# Designing a nanobody against thiamine diphosphokinase

The target is a Bacillota thiamine diphosphokinase, the enzyme that converts thiamine to thiamine diphosphate.

Target sequence: MKPAVLVTPLSQEIPHVDNADYIGVDAGCLQILEQGFPLAFGVGDFDSMDPKMLEKLKQRASLTIHPVQKNETDSELALRLCQEKGYSPLILTGGLHGRIDHTIANIRLLMYRYENLILWETSQKMYCLCQGKHTIQNQYKHISFFAIEDSIITLEGFLYPLHQYDLKPDDILTVSNSILNKQAQITIDRGKVLCIESNVR

The site spans two helical stretches, around target Leu30 to Glu34 and Lys52 to Arg60, and nearby loop residues including Phe37, Pro38 and Asp50.

Starting nanobody, numbered sequentially along the chain: QVQLVQSGGGLVQAGGSLRLSCAASVRNFRGYIVGWYRQAPGKQRELVADIVGTVNAYYADSGKGRFTISRDNAKNTVYLQMNRLKPEDTAVYYCHAENIWNPDDHAWGQGTQVTVSS

Predicted complex (target, then binder):
């Protein structure tokens, strides 16, 4: 399936993803253009964009313009449209910046609505892992795991290993772990886990 | 404010080619939509082509298929390659740059005469 990179106005760096389409959320369209990526389409109300620039954007890309009284955020709409178009994974940039209530909303979309969603920033990323064995490359200084539901996990190749540990949603034991070598493995015998890789202290 | 210095242009026979250049004095050139307009005697200034980044080019119908716009962000320069020129392409060509985040931050070049003789 083709990846989608969704770029919000709060985005900073846009990841280079092979064979991906780049979708702008509001002024995120300008981020895509400025950073030299092809703009596939844009979504949002665009009410904070200068009208002259919006007219130029309409000439260069397909836009889905929403009334301000919709029941979705612009990011939610963009995620839904990309899911309907068959994109996977969905990579959202800028979703971890700004107000904490918006950040929590985006994390809940990841945990409960879009299993193929990655909340991505230069210094950190967040995604879900389902039942099975997963290999994680050593690319970030810290890695943390949180249970979305009651989970049984095994951590191999980490600084702090675990063996068939019963991880509860209120458990914070698995915060700020590290991968020792090139890669590590998490086995999820049951449940679903939120994974956070970060270079931020 | 952005300052633009144009070069190129001149007199050419119909069917010939010219390349226009425009160098910008700005700190963040990649954040500008840059391109060319033209104005023939007695006519309104019209867009010829512009580009944002290196991949998002737009061409007006008058030059589509004959003109190619490109930019070199390392040199803060935008180029218009004009091929198969016609007498109807005779005009003064103006480079234009506009900050995509702040349209009040814009500038025009000094203009370059292009004359296409039959």
């Amino acid at each position: 399936m083709k990846p989608a990179v969704l770029v919000t106005p709060l985005s900073q760096e846009i990841p280079h993803v092979d064979n991906a389409d780049y979708i702008g959320v509001d002024a995120g369209c300008l981020q895509i253009l400025e950073q030299g990526f092809p703009l596939a389409f844009g979504v949002g109300d665009f009410d904070s964009m200068d009208p002259k620039m919006l007219e130029k954007l309409k000439q260069r890309a397909s836009l889905t313009i929403h009334p301000v009284q919709k029941n979705e955020t612009d990011s939610e709409l963009a995620l839904r449209l990309c899911q309907e178009k068959g994109y996977s994974p969905l990579i959202l940039t800028g979703g971890l910046h700004g107000r904490i209530d918006h950040t929590i909303a985006n994390i809940r979309l990841l945990m409960y609505r879009y299993e193929n969603l990655i909340l991505w920033e230069t210094s950190q990323k967040m995604y879900c892992l389902c039942q099975g064995k997963h290999t994680i490359q050593n690319q970030y200084k810290h890695i943390s795991f949180f249970a979305i539901e009651d989970s049984i996990i095994t951590l191999e190749g980490f600084l702090y290993p675990l063996h068939q540990y019963d991880l509860k949603p209120d458990d914070i034991l698995t915060v700020s772990n590290s991968i020792l070598n090139k890669q590590a493995q998490i086995t999820i015998d049951r449940g679903k886990v939120l994974c956070i890789e970060s270079n931020v202290r | 404010q952005v300052q633009l210095v144009q070069s190129g242009g001149g007199l050419v026979q119909a069917g010939g080619s010219l390349r226009l250049s425009c160098a910008a004095s700005v700190r963040n050139f990649r954040g500008y939509i840059v391109g060319w307009y033209r104005q023939a005697p007695g006519k309104q200034r019209e867009l010829v082509a512009d580009i944002v980044g290196t991949v998002n080019a737009y061409y007006a119908d008058s030059g589509k298929g004959r003109f190619t716009i490109s930019r070199d962000n390392a040199k803060n320069t935008v180029y218009l390659q004009m091929n198969r020129l016609k007498p109807e392409d005779t005009a003064v060509y103006y480079c234009h740059a506009e900050n995509i985040w702040n349209p009040d931050d814009h500038a025009w070049g000094q203009g370059t005469q292009v004359t296409v003789s039959s």

All structures and binding effects here are computational predictions, not measurements. Each variant is compared with the baseline, the best design so far.

## Variant 1

Problem: Binder Asp50 (CDR2) forms a salt bridge with target Arg60, and binder Ile100 (CDR3) packs against target Leu30, Glu34 and Met53. With Asp50 to Gln and Ile100 to Trp, would predicted binding be poorer?

Solution: Yes, far poorer, so the baseline stays. No reliable pose emerges. Lost charge pairing or excess bulk could be responsible.

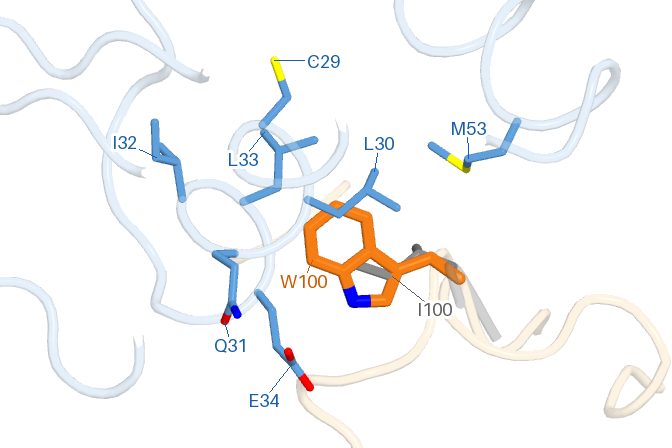
Ile100 to Trp overlaid on the baseline pose near target Leu30, Glu34 and Met53, with the old side chain gray, the new orange and target residues blue. The close-ups each come from a single predicted structure, whose polar contacts are dashed; some don't hold up in repeat predictions, and the text doesn't count them.

## Variant 2

Problem: Binder Val52 (CDR2) rests against target Leu33. Would you expect Val52 to Ala to help engagement?

Solution: Yes, it should help, and this becomes the baseline. Alanine still touches target Leu33, while binder Ile33 gains target Met53 and binder Tyr58 gains target Gln59. The smaller side chain may let its neighbors settle closer.

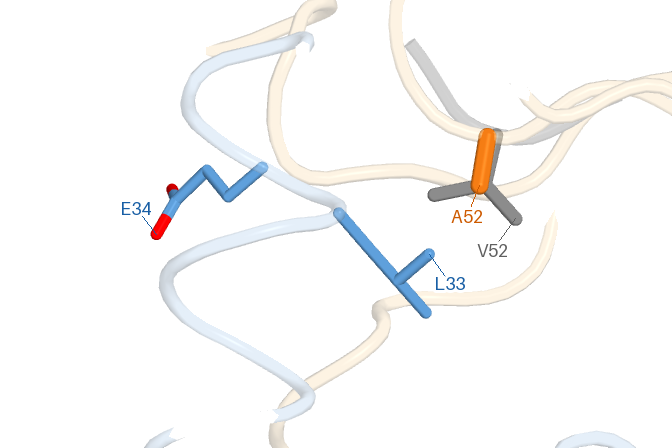
Val52 to Ala beside target Leu33 and Glu34.

## Variant 3

Problem: In CDR3, binder Ile100 touches target Leu30 and Glu34, and binder Pro103 touches target Asp50. What is the predicted outcome of Ile100 to Trp with Pro103 to Phe?

Solution: A large reduction, leaving the baseline unchanged. Both rings reach target Met53, but binder Ile33 loses it, and binder Val55 and Asn56 lose their contacts with target Phe37. The added bulk may shift the nanobody.

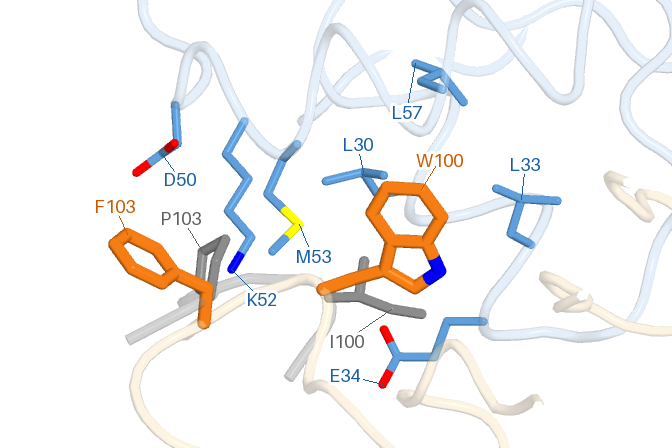
Ile100 to Trp and Pro103 to Phe near target Leu30, Asp50 and Met53.

## Variant 4

Problem: Binder Asp50 pairs with target Arg60, and binder Tyr58 (CDR2) lies against target Gln59. Does Asp50 to Gly with Tyr58 to Asp improve predicted binding?

Solution: No, it is a large regression and is discarded. The complex has no dependable pose. Removing the salt bridge, the aromatic packing or both may explain this.

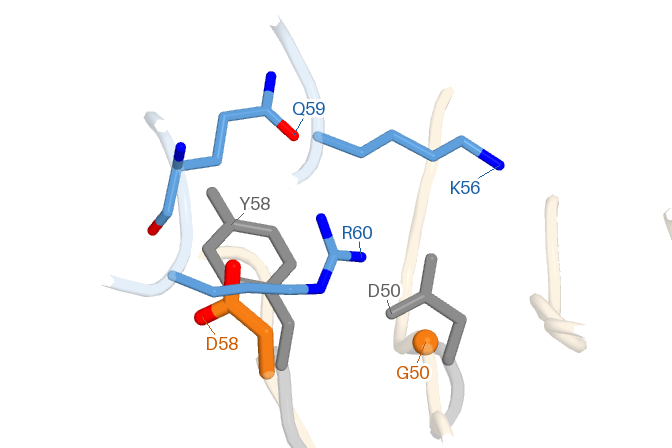
Asp50 to Gly and Tyr58 to Asp overlaid on the baseline pose near target Lys56, Gln59 and Arg60.

## Variant 5

Problem: Binder Arg30 (CDR1) grazes target Glu34, and binder Asp50 pairs with target Arg60. Suppose Arg30 to Asn and Asp50 to Gly are present. Is predicted binding poorer?

Solution: Yes, much poorer, so neither is kept. Asn30 packs against target Glu34, but the salt bridge disappears, as do contacts with target Phe37. Every replacement of binder Asp50 accompanies a steep drop, suggesting its charge matters, though it never changes alone.

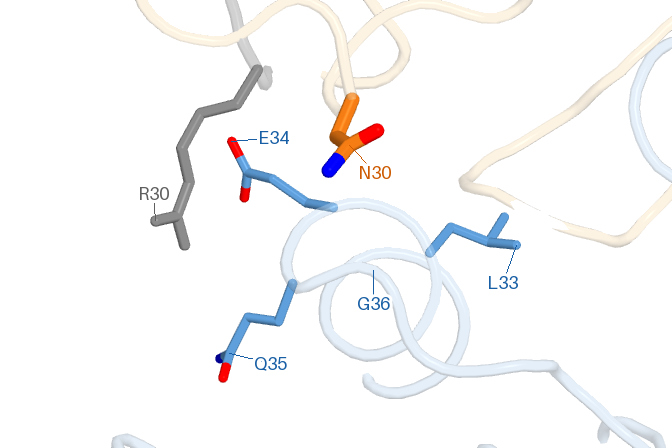
Arg30 to Asn near target Leu33 and Glu34.

## Variant 6

Problem: Binder Val55 (CDR2) packs against target Phe37 and Pro38. Would you expect Val55 to Thr to help engagement?

Solution: No, predicted engagement seems unaffected, and valine stays. Threonine only brushes target Pro38, while binder Asn56 trades a hydrogen bond to the target backbone at Phe37 for one at Arg60. That exchange may offset the lost packing.

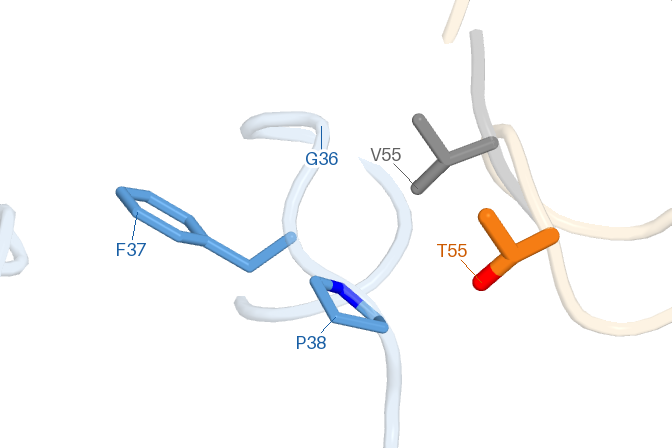
Val55 to Thr beside target Phe37 and Pro38.

## Variant 7

Problem: Binder Gly31 (CDR1) skims target Glu34, and binder Pro103 rests on target Asp50. What is the predicted outcome of Gly31 to Ala with Pro103 to Thr?

Solution: An improvement, and both enter the baseline. Ala31 still makes little contact. Thr103 hydrogen-bonds to target Asp50 and packs against target Lys52 and Met53. Unlike proline, threonine has a hydroxyl and a backbone NH to donate, which plausibly suits the carboxylate.

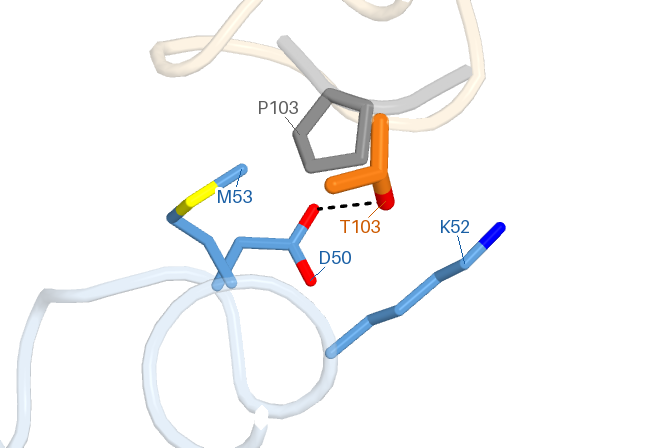
Pro103 to Thr near target Asp50, Lys52 and Met53.

## Variant 8

Problem: Binder Glu98 (CDR3) forms salt bridges with target Lys52 and Lys56, and binder Ile100 touches target Leu30, Glu34 and Met53. Does Glu98 to Ile with Ile100 to Leu improve predicted binding?

Solution: Yes, and both carry forward. Ile98 makes no lasting contact, while Leu100 packs against target Leu33, Glu34 and Met53. Target Lys56 now meets binder Ile33, hydrogen-bonds to framework Tyr37 and pairs with binder Asp50. Removing the glutamate may free this lysine for other partners, but neither mutation is tested alone.

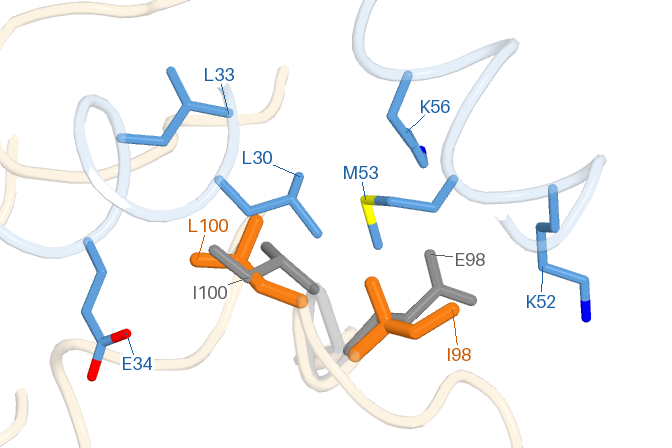
Glu98 to Ile and Ile100 to Leu near target Leu33, Met53 and Lys56.

## Variant 9

Problem: Binder Trp101 (CDR3) packs against target Leu30 and Gln31 and hydrogen-bonds to target Glu34. With Trp101 to Leu, would predicted binding be poorer?

Solution: Yes, so tryptophan stays. Leucine retains only target Leu30, and binder Asn28 also loses its hydrogen bond to target Glu34. The indole's broad face and NH donor probably suit this partly polar helix surface.

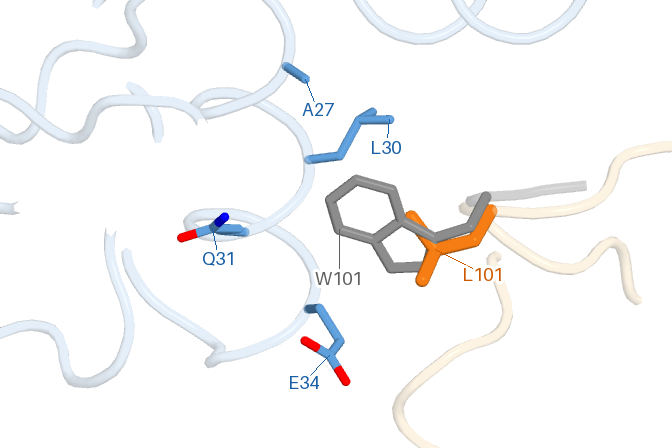
Trp101 to Leu near target Leu30, Gln31 and Glu34.

## Variant 10

Problem: Binder Ala31 lightly touches target Glu34. Would you expect the reversion Ala31 to Gly to help engagement?

Solution: No, predicted engagement is about the same, and alanine remains. Glycine makes equally faint contact. This suggests that Thr103 supplies the gain in variant 7.

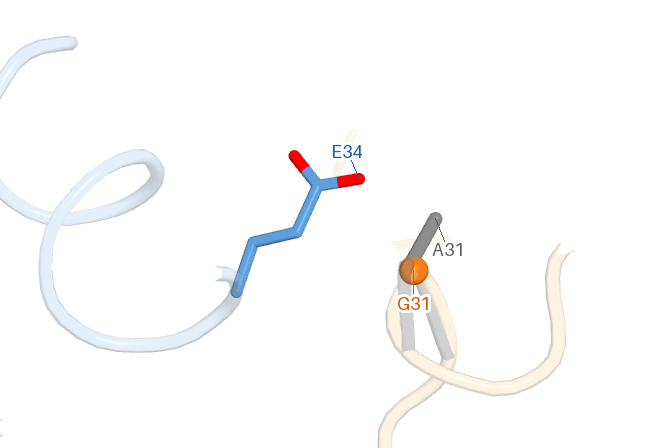
Ala31 to Gly beside target Glu34.

## Variant 11

Problem: Binder Asn28 (CDR1) hydrogen-bonds to target Glu34. What is the predicted outcome of Asn28 to Asp?

Solution: No meaningful shift, so the baseline holds. A negative charge now sits near target Glu34, which would ordinarily be unfavorable. The contacts do not explain this tolerance.

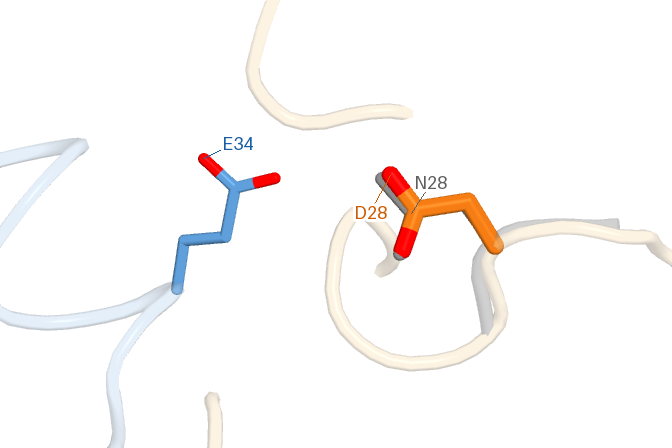
Asn28 to Asp beside target Glu34.

## Variant 12

Problem: Binder Ile98 has no persistent target contact. Does Ile98 to Leu improve predicted binding?

Solution: No, it is neither better nor worse, and isoleucine stays. Leucine reaches target Met53 and Lys56, but that extra packing apparently adds little.

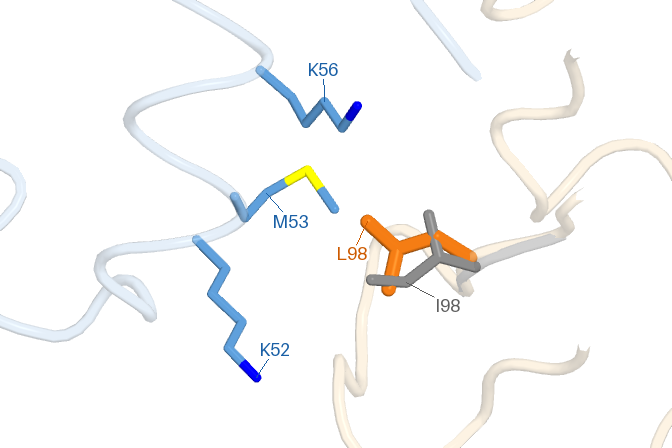
Ile98 to Leu near target Lys52, Met53 and Lys56.

## Variant 13

Problem: Binder Ile33 (CDR1) packs against target Met53 and Lys56, and binder Tyr58 against target Gln59. Suppose Ile33 to Gln and Tyr58 to Glu are present. Is predicted binding poorer?

Solution: Yes, far poorer, and both are dropped. Gln33 hydrogen-bonds to target Arg60, while Glu58 makes only glancing contacts. Target Lys56 loses its bonds to binder Tyr37 and Asp50. Either lost packing residue may have supported that network.

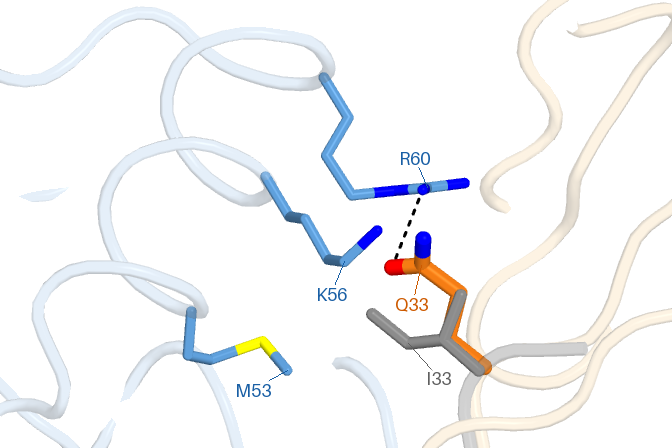
Ile33 to Gln near target Met53, Lys56 and Arg60.

## Variant 14

Problem: Binder Asn28 donates a hydrogen bond to target Glu34. Would you expect Asn28 to His to help engagement?

Solution: No, predicted engagement is essentially unchanged, and asparagine stays. Histidine keeps no stable contact. Together with variant 11, this suggests the hydrogen bond is dispensable.

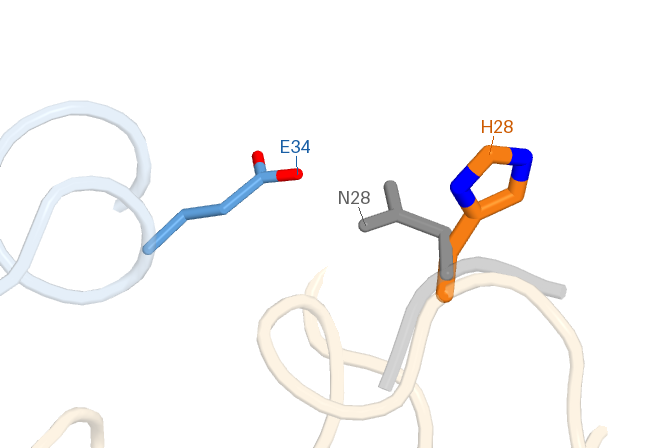
Asn28 to His near target Glu34.

## Variant 15

Problem: Binder Ile33 touches target Met53 and Lys56, and binder Leu100 touches target Leu33, Glu34 and Met53. What is the predicted outcome of Ile33 to Ser with Leu100 to Arg?

Solution: A large reduction, so the baseline stands. No credible pose is found. Both mutations replace nonpolar side chains around target Met53 with polar ones, probably undoing its packing, though their effects cannot be separated.

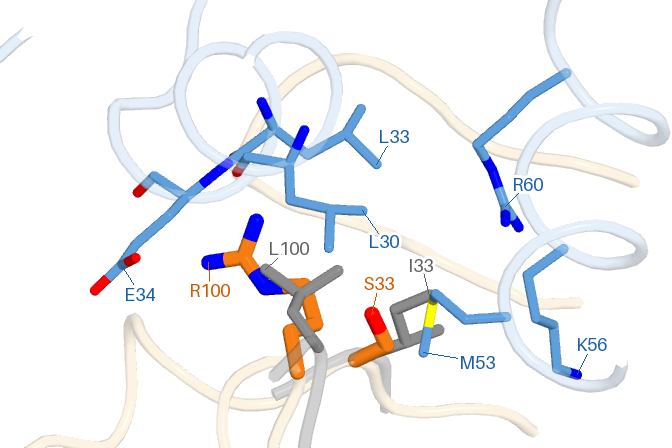
Ile33 to Ser and Leu100 to Arg overlaid on the baseline pose near target Leu33, Met53 and Lys56.

## What the target wants

The best design is variant 8, carrying Gly31 to Ala, Val52 to Ala, Glu98 to Ile, Ile100 to Leu and Pro103 to Thr. Its interface is confidently modelled, and it is predicted to bind far better than the start.

Final sequence: QVQLVQSGGGLVQAGGSLRLSCAASVRNFRAYIVGWYRQAPGKQRELVADIAGTVNAYYADSGKGRFTISRDNAKNTVYLQMNRLKPEDTAVYYCHAINLWNTDDHAWGQGTQVTVSS

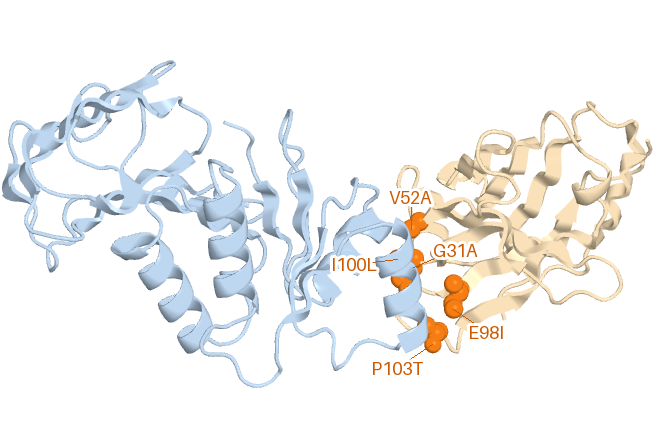
The final complex, with the target pale blue, the binder pale orange and side chains differing from the start as orange spheres.

The predictions favor medium-sized aliphatic side chains at binder positions 33 and 100 around target Met53, and a small one at binder 52 against target Leu33. They favor binder Trp101 across target Leu30, Gln31 and Glu34, and a small hydrogen-bond donor at binder 103 facing target Asp50. The preferred arrangement also has binder Asp50 pairing with target Lys56 and Arg60, binder Tyr58 against target Gln59, and isoleucine or leucine at binder 98. Binder positions 28, 31 and 55 tolerate the alternatives tried.

The predictions disfavor trading binder Trp101 for leucine. On evidence from paired mutations only, they also argue against removing the charge at binder 50, or placing polar residues at 33, acids at 58, tryptophan or arginine at 100, or phenylalanine at 103.